User: How does this 70-residue minibinder sit on its target, the flagella synthesis protein FlgN from Periweissella?

Target: MNEQHFYSKLAQFLRLLQTENKILKTNQADKLANIVAQKETFVTVLNDYAGEVSPRLKAVISQIKLLQEQNLLLTQLEMDYQKMLMDAVRESVKTTRNPYGQSPKGQAPAAMLVVNTDM

Starting binder: MKKKLSKEEVKEIIEAREKYIKEARESYKKEFEKNIDELDSKELIEVLVFWIEFENSESKIFLEFKKILK

Modelled complex:
């Protein structure tokens, strides 16, 4: 695989990460299984590339790095949010208390979404 | 032959996975903070593979959480 072909593959992967970002921000988690499968295919592309990583390739990889970090954070926050909901349901069943059971911890995912809309 | 998971078994699976995730997140952070310009071409490809595989592992665990908690 030559450098120009590899650059095209990196650009395709960056678009895949952009799609994943939308899926995570719009809570369409059911679509993540297809994303994971496509990322596994891309690992094969990376393992087959034996050429130099030129400054042009590094620039695309830097964009990939930033978007992967954001998508990872969104995934981790959603897992933490689901754990918080499970814990809140357990507490509600125990006490059957008033509406003060509103969860301030649910703000973290919403706060992250607000910050991301500034992009 | 039917798989039945009690609430306690689900909780134990979640707790074990949370511990694993925490340890993996710390390792991932170290690799992510490496400057791309400090890595040679082979090292950069290896780190990129690590980033992708780690994120995929997280996504698979998240999807499994959604199945269990439903």
């Amino acid at each position: 695989m030559n450098e120009q072909h590899f650059y095209s593959k990196l650009a395709q992967f960056l678009r895949l990460l952009q799609t994943e970002n939308k899926i995570l921000k719009t809570n369409q988690a059911d679509k993540l299984a297809n994303i994971v499968a496509q990322k596994e295919t891309f690992v094969t592309v990376l393992n087959d590339y034996a050429g130099e990583v030129s400054p042009r390739l590094k620039a695309v990889i830097s964009q990939i790095k930033l978007l992967q970090e954001q998508n990872l954070l969104l995934t981790q926050l959603e897992m933490d949010y689901q754990k918080m909901l499970m814990d809140a349901v357990r507490e509600s069943v125990k006490t059957t208390r008033n509406p003060y059971g509103q969860s301030p911890k649910g703000q973290a995912p919403a706060a992250m979404l607000v910050v991301n809309t500034d992009m | 032959m039917k798989k039945k998971l009690s609430k306690e078994e689900v909780k134990e699976i979640i707790e074990a996975r949370e511990k694993y995730i925490k340890e993996a997140r710390e390792s991932y952070k170290k690799e992510f903070e490496k400057n791309i310009d400090e890595l040679d071409s082979k090292e950069l490809i290896e780190v990129l593979v690590f980033w992708i595989e780690f994120e995929n592992s997280e996504s698979k665990i998240f999807l499994e959480f959604k199945k269990i908690l439903k």

Expert: Every structure and binding effect described here is computed, not measured. The binder has two helices joined by a loop. Helix 1 follows the target from K65 to M86. Helix 2 supplies most of the interface: L44, I45 and I52 cover a hydrophobic stretch including target F6, F13, L46 and V53, while F62 nestles among target A29, L32 and M79.

User: What does I36V/I45V/E53K/L63M do?

Expert: It ranks level with the start, which remains the parent sequence. The smaller valines loosen the hold of the loop on target K65 and of helix 2 on target L46. Binder K53 reaches target V43 and M63 adds target V36, perhaps compensating.

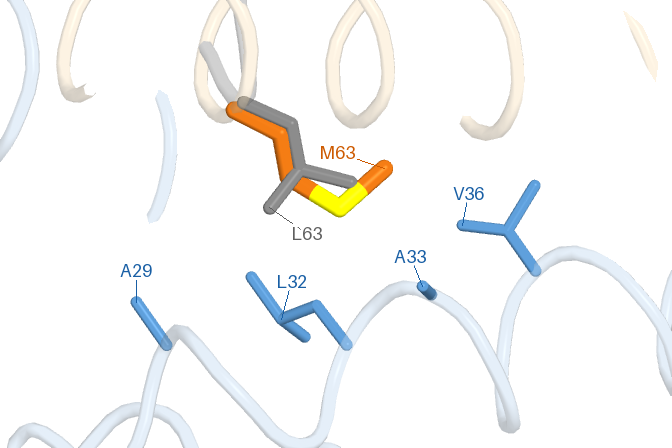
L63M with target L32, A33 and V36; the old side chain is gray, the new one orange and the target blue. Throughout, dashed lines are the polar contacts of just the one model drawn; a bond that most other predictions lack is treated as absent in the text.

User: And Y28I/F32K/S41N/E58Q?

Expert: This step ranks worse. Without its two aromatic rings, helix 1 only grazes target L72 and K65, and the new lysine may repel the latter. Binder positions 41 and 58 also give up hydrogen bonds to target E52 and Q76.

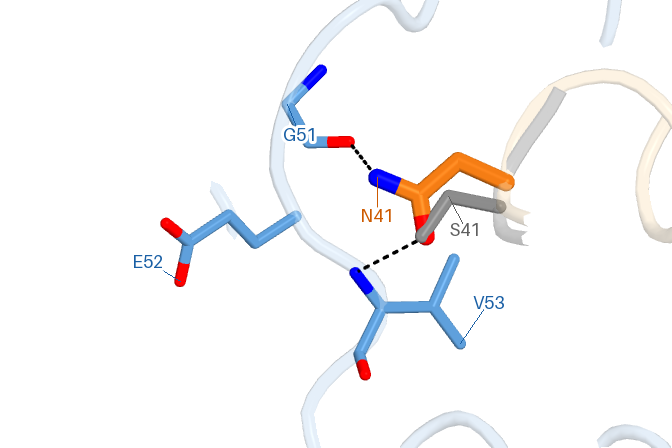
S41N beside target G51, E52 and V53.

User: How about E18M/F32I/I61A?

Expert: No real change is predicted. Binder I32 still rests against target K65, but M18 leaves target K83 and A61 falls short of target M79, suggesting those two contacts are dispensable.

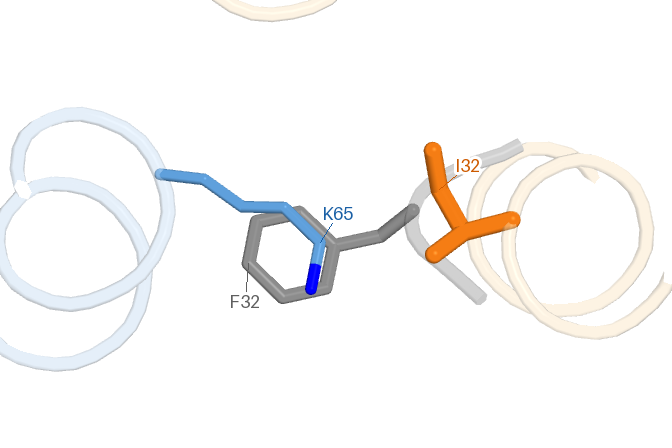
F32I near target K65, with the old binder overlaid on the new pose.

User: What about R25L/E33Q/N56Q?

Expert: It is expected to hurt. Leucine cannot make binder R25's hydrogen bond to target Q76, and helix 1 loses target L72 as the binder moves. Binder Q56 gains a hydrogen bond to target K39, apparently not enough. Position 33 stays off the interface.

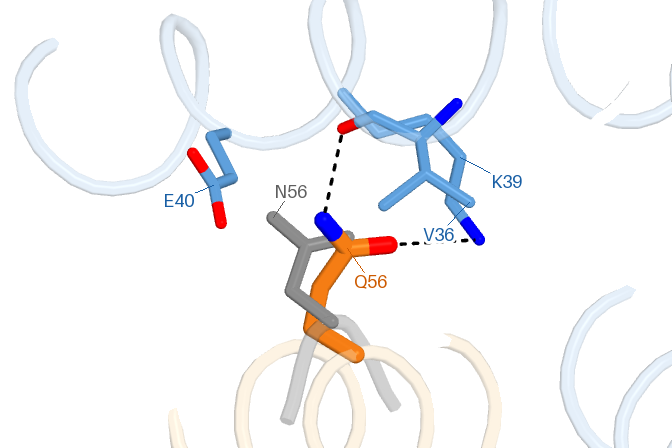
N56Q with target V36, K39 and E40.

User: And I36Y/L39W/F54M?

Expert: The prediction puts it far behind. Loop residue I36 lies snugly along target K58, I61, S62 and K65, whereas tyrosine only skims the surface, perhaps being too bulky. Binder W39 adds nothing, M54 nearly loses target L72, and helix 1 sheds contacts in a shifted pose.

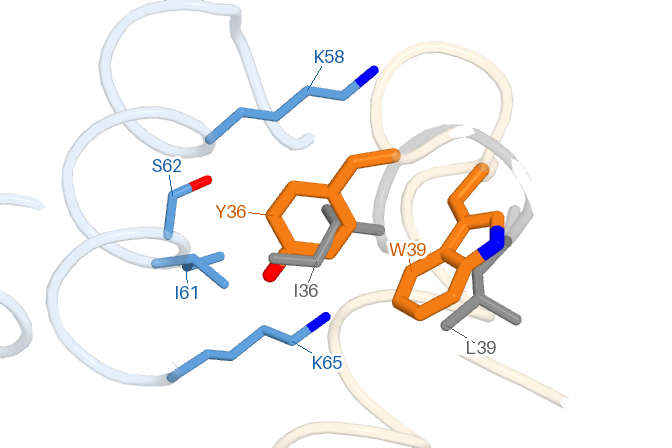
I36Y/L39W near target K58, I61, S62 and K65.

User: What happens with L44P/V49A/L63Q/F65M, all in helix 2?

Expert: It ranks about the same. Binder P44 retains the leucine's partners, while A49 almost releases target L46. Binder Q63 hydrogen-bonds to the target A33 backbone, and M65 settles against target M79, Q82 and K83. These gains may offset contacts helix 1 loses as the binder repositions.

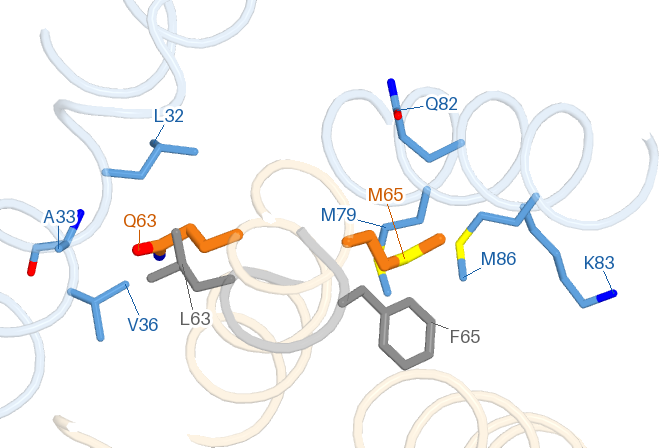
L63Q/F65M with target L32, A33, M79, Q82 and K83.

User: And K60R/L63Y/L69I?

Expert: The expected effect is neutral. Binder R60 keeps the positive charge and the salt bridge to target E40. Binder Y63 extends to target V36, while I69 lets go of target M86.

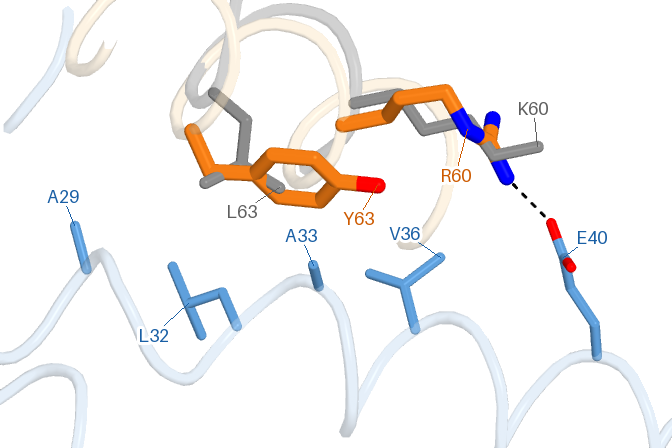
L63Y/K60R beside target L32, A33, V36 and E40.

User: How does N56P/I61H/F65L/L69I fare?

Expert: It is predicted to destabilize the complex. Proline removes binder N56's hydrogen bond to the target V36 backbone and probably strains the middle of helix 2. Binder H61 and L65 both touch target M79, and I69 keeps the leucine's partners, making proline the likeliest cause.

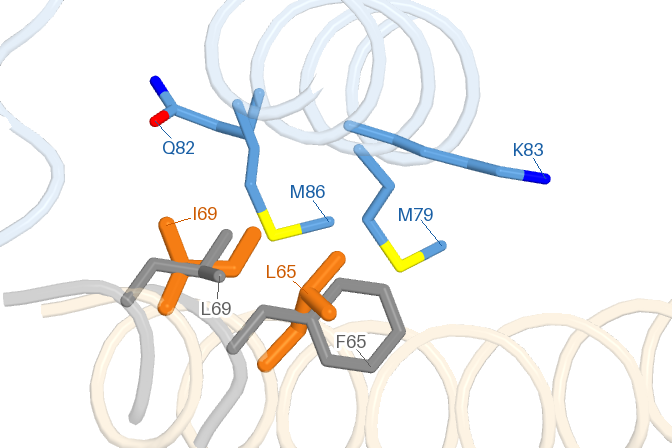
L69I/F65L with target M79, Q82, K83 and M86.

User: What about S41Y/K60V/F62V?

Expert: This one is expected to be a weaker binder. Valine cannot fill the space of binder F62, losing target A29, L32, T75 and Q82. Binder V60 forfeits the salt bridge to target E40, Y41 leaves target E52, and the binding position changes.

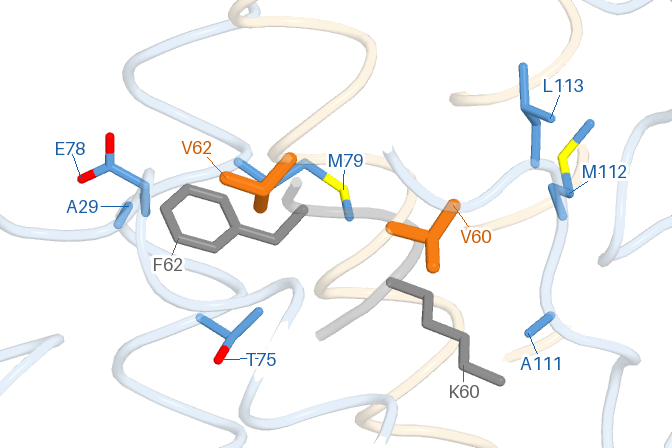
F62V/K60V near target A29, T75, M79 and L113, with the old binder overlaid on the new pose.

User: And R25L/F32H/L44Y/I45E?

Expert: It ranks far worse. The binder cannot be placed reliably, so its new contacts are unknown. Plausibly, binder E45 brings a charge into the hydrophobic patch at target F6, L46 and V53, while Y44 crowds it. The helix 1 replacements may also disturb contacts with target Q76 and K65.

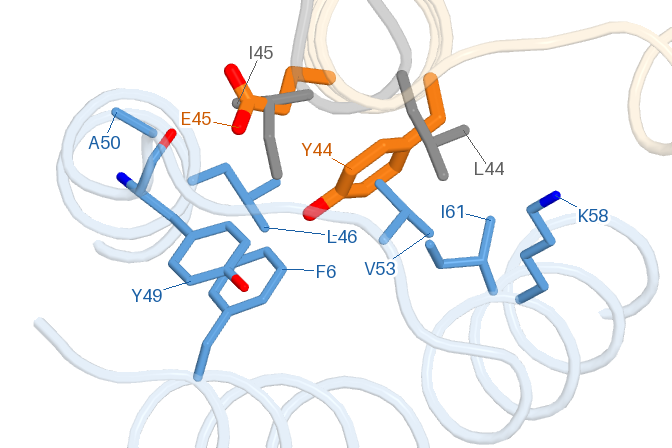
L44Y/I45E with target F6, L46, V53 and I61.

User: What does L44I/W51R/F65Y do?

Expert: It comes out ahead in the prediction and becomes the parent sequence. Binder Y65 lies firmly against target M79 and Q82, which phenylalanine only brushes, and E55 gains target L72. That may help, but I44 keeps only target V53, and R51 sits against the like-charged target K65. The contacts do not single out a cause.

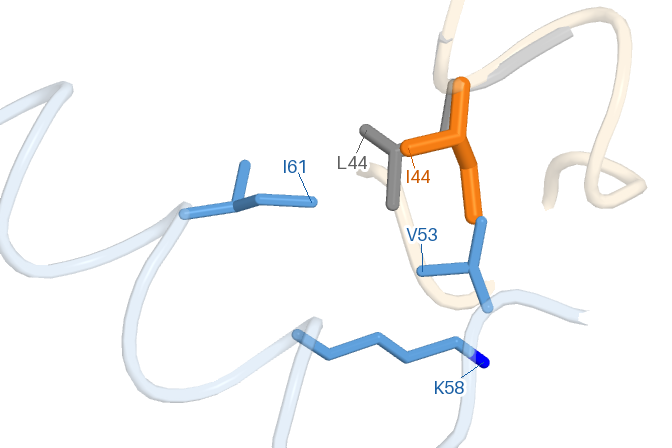
L44I beside target V53, K58 and I61.

User: From that parent sequence, what about K11M/F32W/F54T?

Expert: It ranks worse. Binder M11 gains target M86 and R90, but its helix 1 neighbors V10 and I14 lose M86. Binder W32 trades close contact with target K65 for a hydrogen bond to target E69, and T54 leaves target L72. Lost hydrophobic contact is a plausible cost.

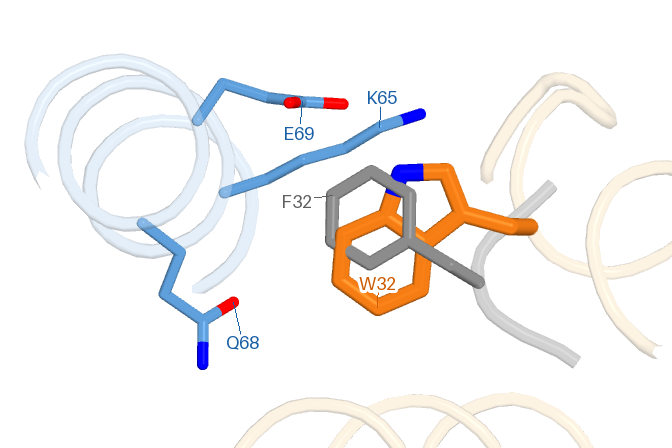
F32W with target K65, Q68 and E69.

User: And Y28F/V49T/R51E/L69K?

Expert: The step is expected to hurt. Binder E51 does form a salt bridge with target K65, but the binder slides, F28 misses target L72 and K69 loses target Q82. The more polar binder T49 scarcely meets hydrophobic target V43 and L46. An attractive charge pair apparently cannot cover these losses.

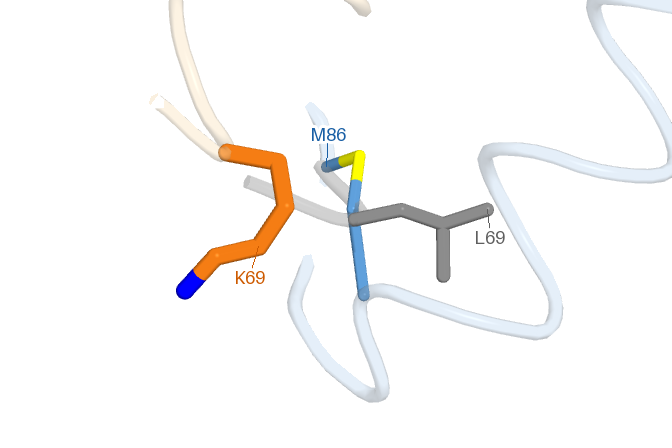
L69K near target M86, with the old binder overlaid on the new pose.

User: How about I52Y/N56P/L63F?

Expert: A much weaker binder is expected, and no dependable placement emerges. Binder I52 fits among target F13, K39, F42 and V43, where tyrosine may be too large, and proline again interrupts helix 2. Binder F63 seems less suspect, since tyrosine is tolerated there beside target L32 and A33.

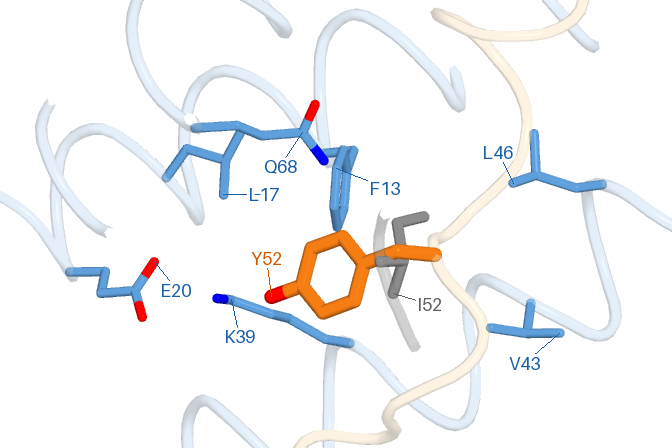
I52Y near target F13, K39 and V43, with the variant overlaid on the earlier design's pose.

User: And K7Y/I14L/F32D/S41H?

Expert: It falls far behind in the prediction. Binder D32 replaces a well-seated ring with a negative charge next to target E69, probably causing repulsion. Binder H41 lacks serine's hydrogen bond to target E52. In helix 1, L14 nearly leaves target M86, and Y7 swaps target V93 for R90.

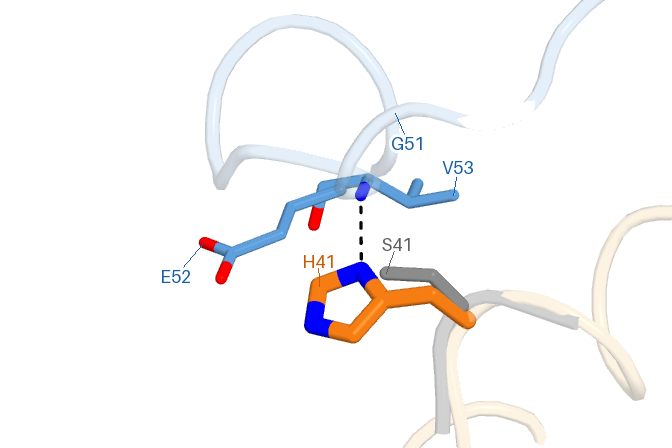
S41H beside target G51, E52 and V53.

User: What about K7F/I14V/I45L?

Expert: It ranks worse, for reasons the contacts only partly explain. Binder F7 gains target M86, V89 and R90, and V14 retains M86. However, binder L45 loses target L46 and I52 loses target F42, hinting that leucine's shape fits this patch less well.

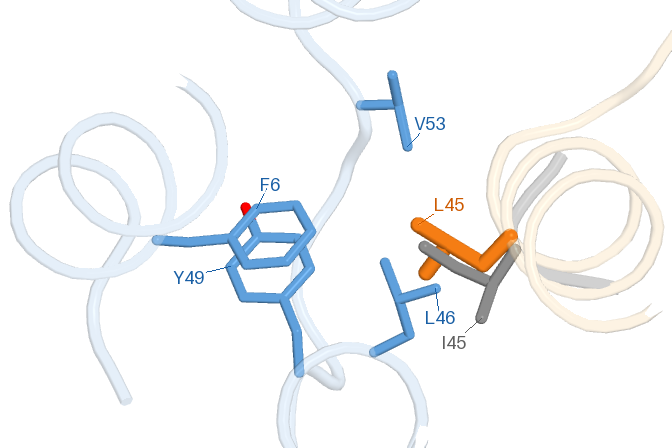
I45L with target F6, L46 and V53.

User: And K3E/S41K/E53R/L69N?

Expert: It is predicted to stabilize the complex and becomes the parent sequence. At the start of helix 2, binder K41 forms a salt bridge with target E52 and a hydrogen bond to the target A50 backbone. At the other end, binder N69 hydrogen-bonds to both side chain and backbone of target Q82. Binder R53 leans on target V43, while E3 stays clear. The new polar bonds may outweigh binder I45's loss of target F6 and V53 as the binder resettles, though no replacement is tested alone.

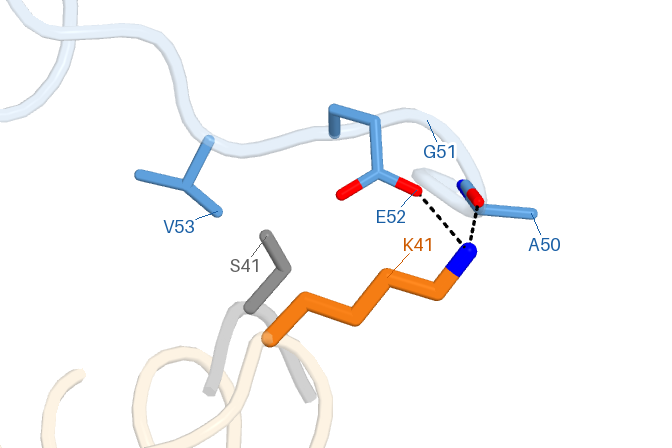
S41K with target A50, G51, E52 and V53.

User: Which design is best overall?

Expert: That one, carrying K3E/S41K/L44I/W51R/E53R/F65Y/L69N. It ranks far better than the start, with a confidently predicted interface.

Final binder: MKEKLSKEEVKEIIEAREKYIKEARESYKKEFEKNIDELDKKEIIEVLVFRIRFENSESKIFLEYKKINK

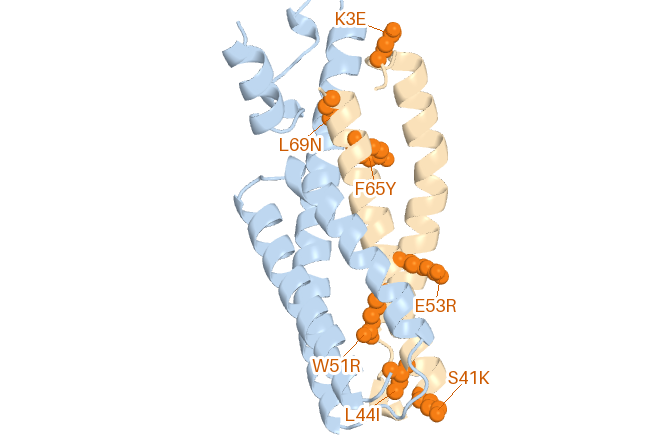
The final complex, with the target pale blue, the binder pale orange and side chains differing from the start as orange spheres.

User: What does this target want from a binder?

Expert: The predictions favor a hydrophobic face along helix 2, with the caveat that replacements always come in groups. That means branched aliphatic side chains at binder 44, 45, 49 and 52 against target V53, L46, V43 and F13, plus isoleucine at loop position 36. They favor aromatic rings at binder 28 and 54 against target L72, at 62 between target L32 and M79, and at 65 beside target Q82. Binder 32 suits phenylalanine or isoleucine against target K65, while 63 accepts varied side chains.

The favored polar pairings are binder R25 and E58 with target Q76, binder K41 with target E52, binder N56 with target V36 and K39, and binder N69 with target Q82. In the binder, the predictions argue against proline at 56, charge at 32 or 45, bulky rings at 36, 41, 44 or 52, and smaller side chains at 54 or 62.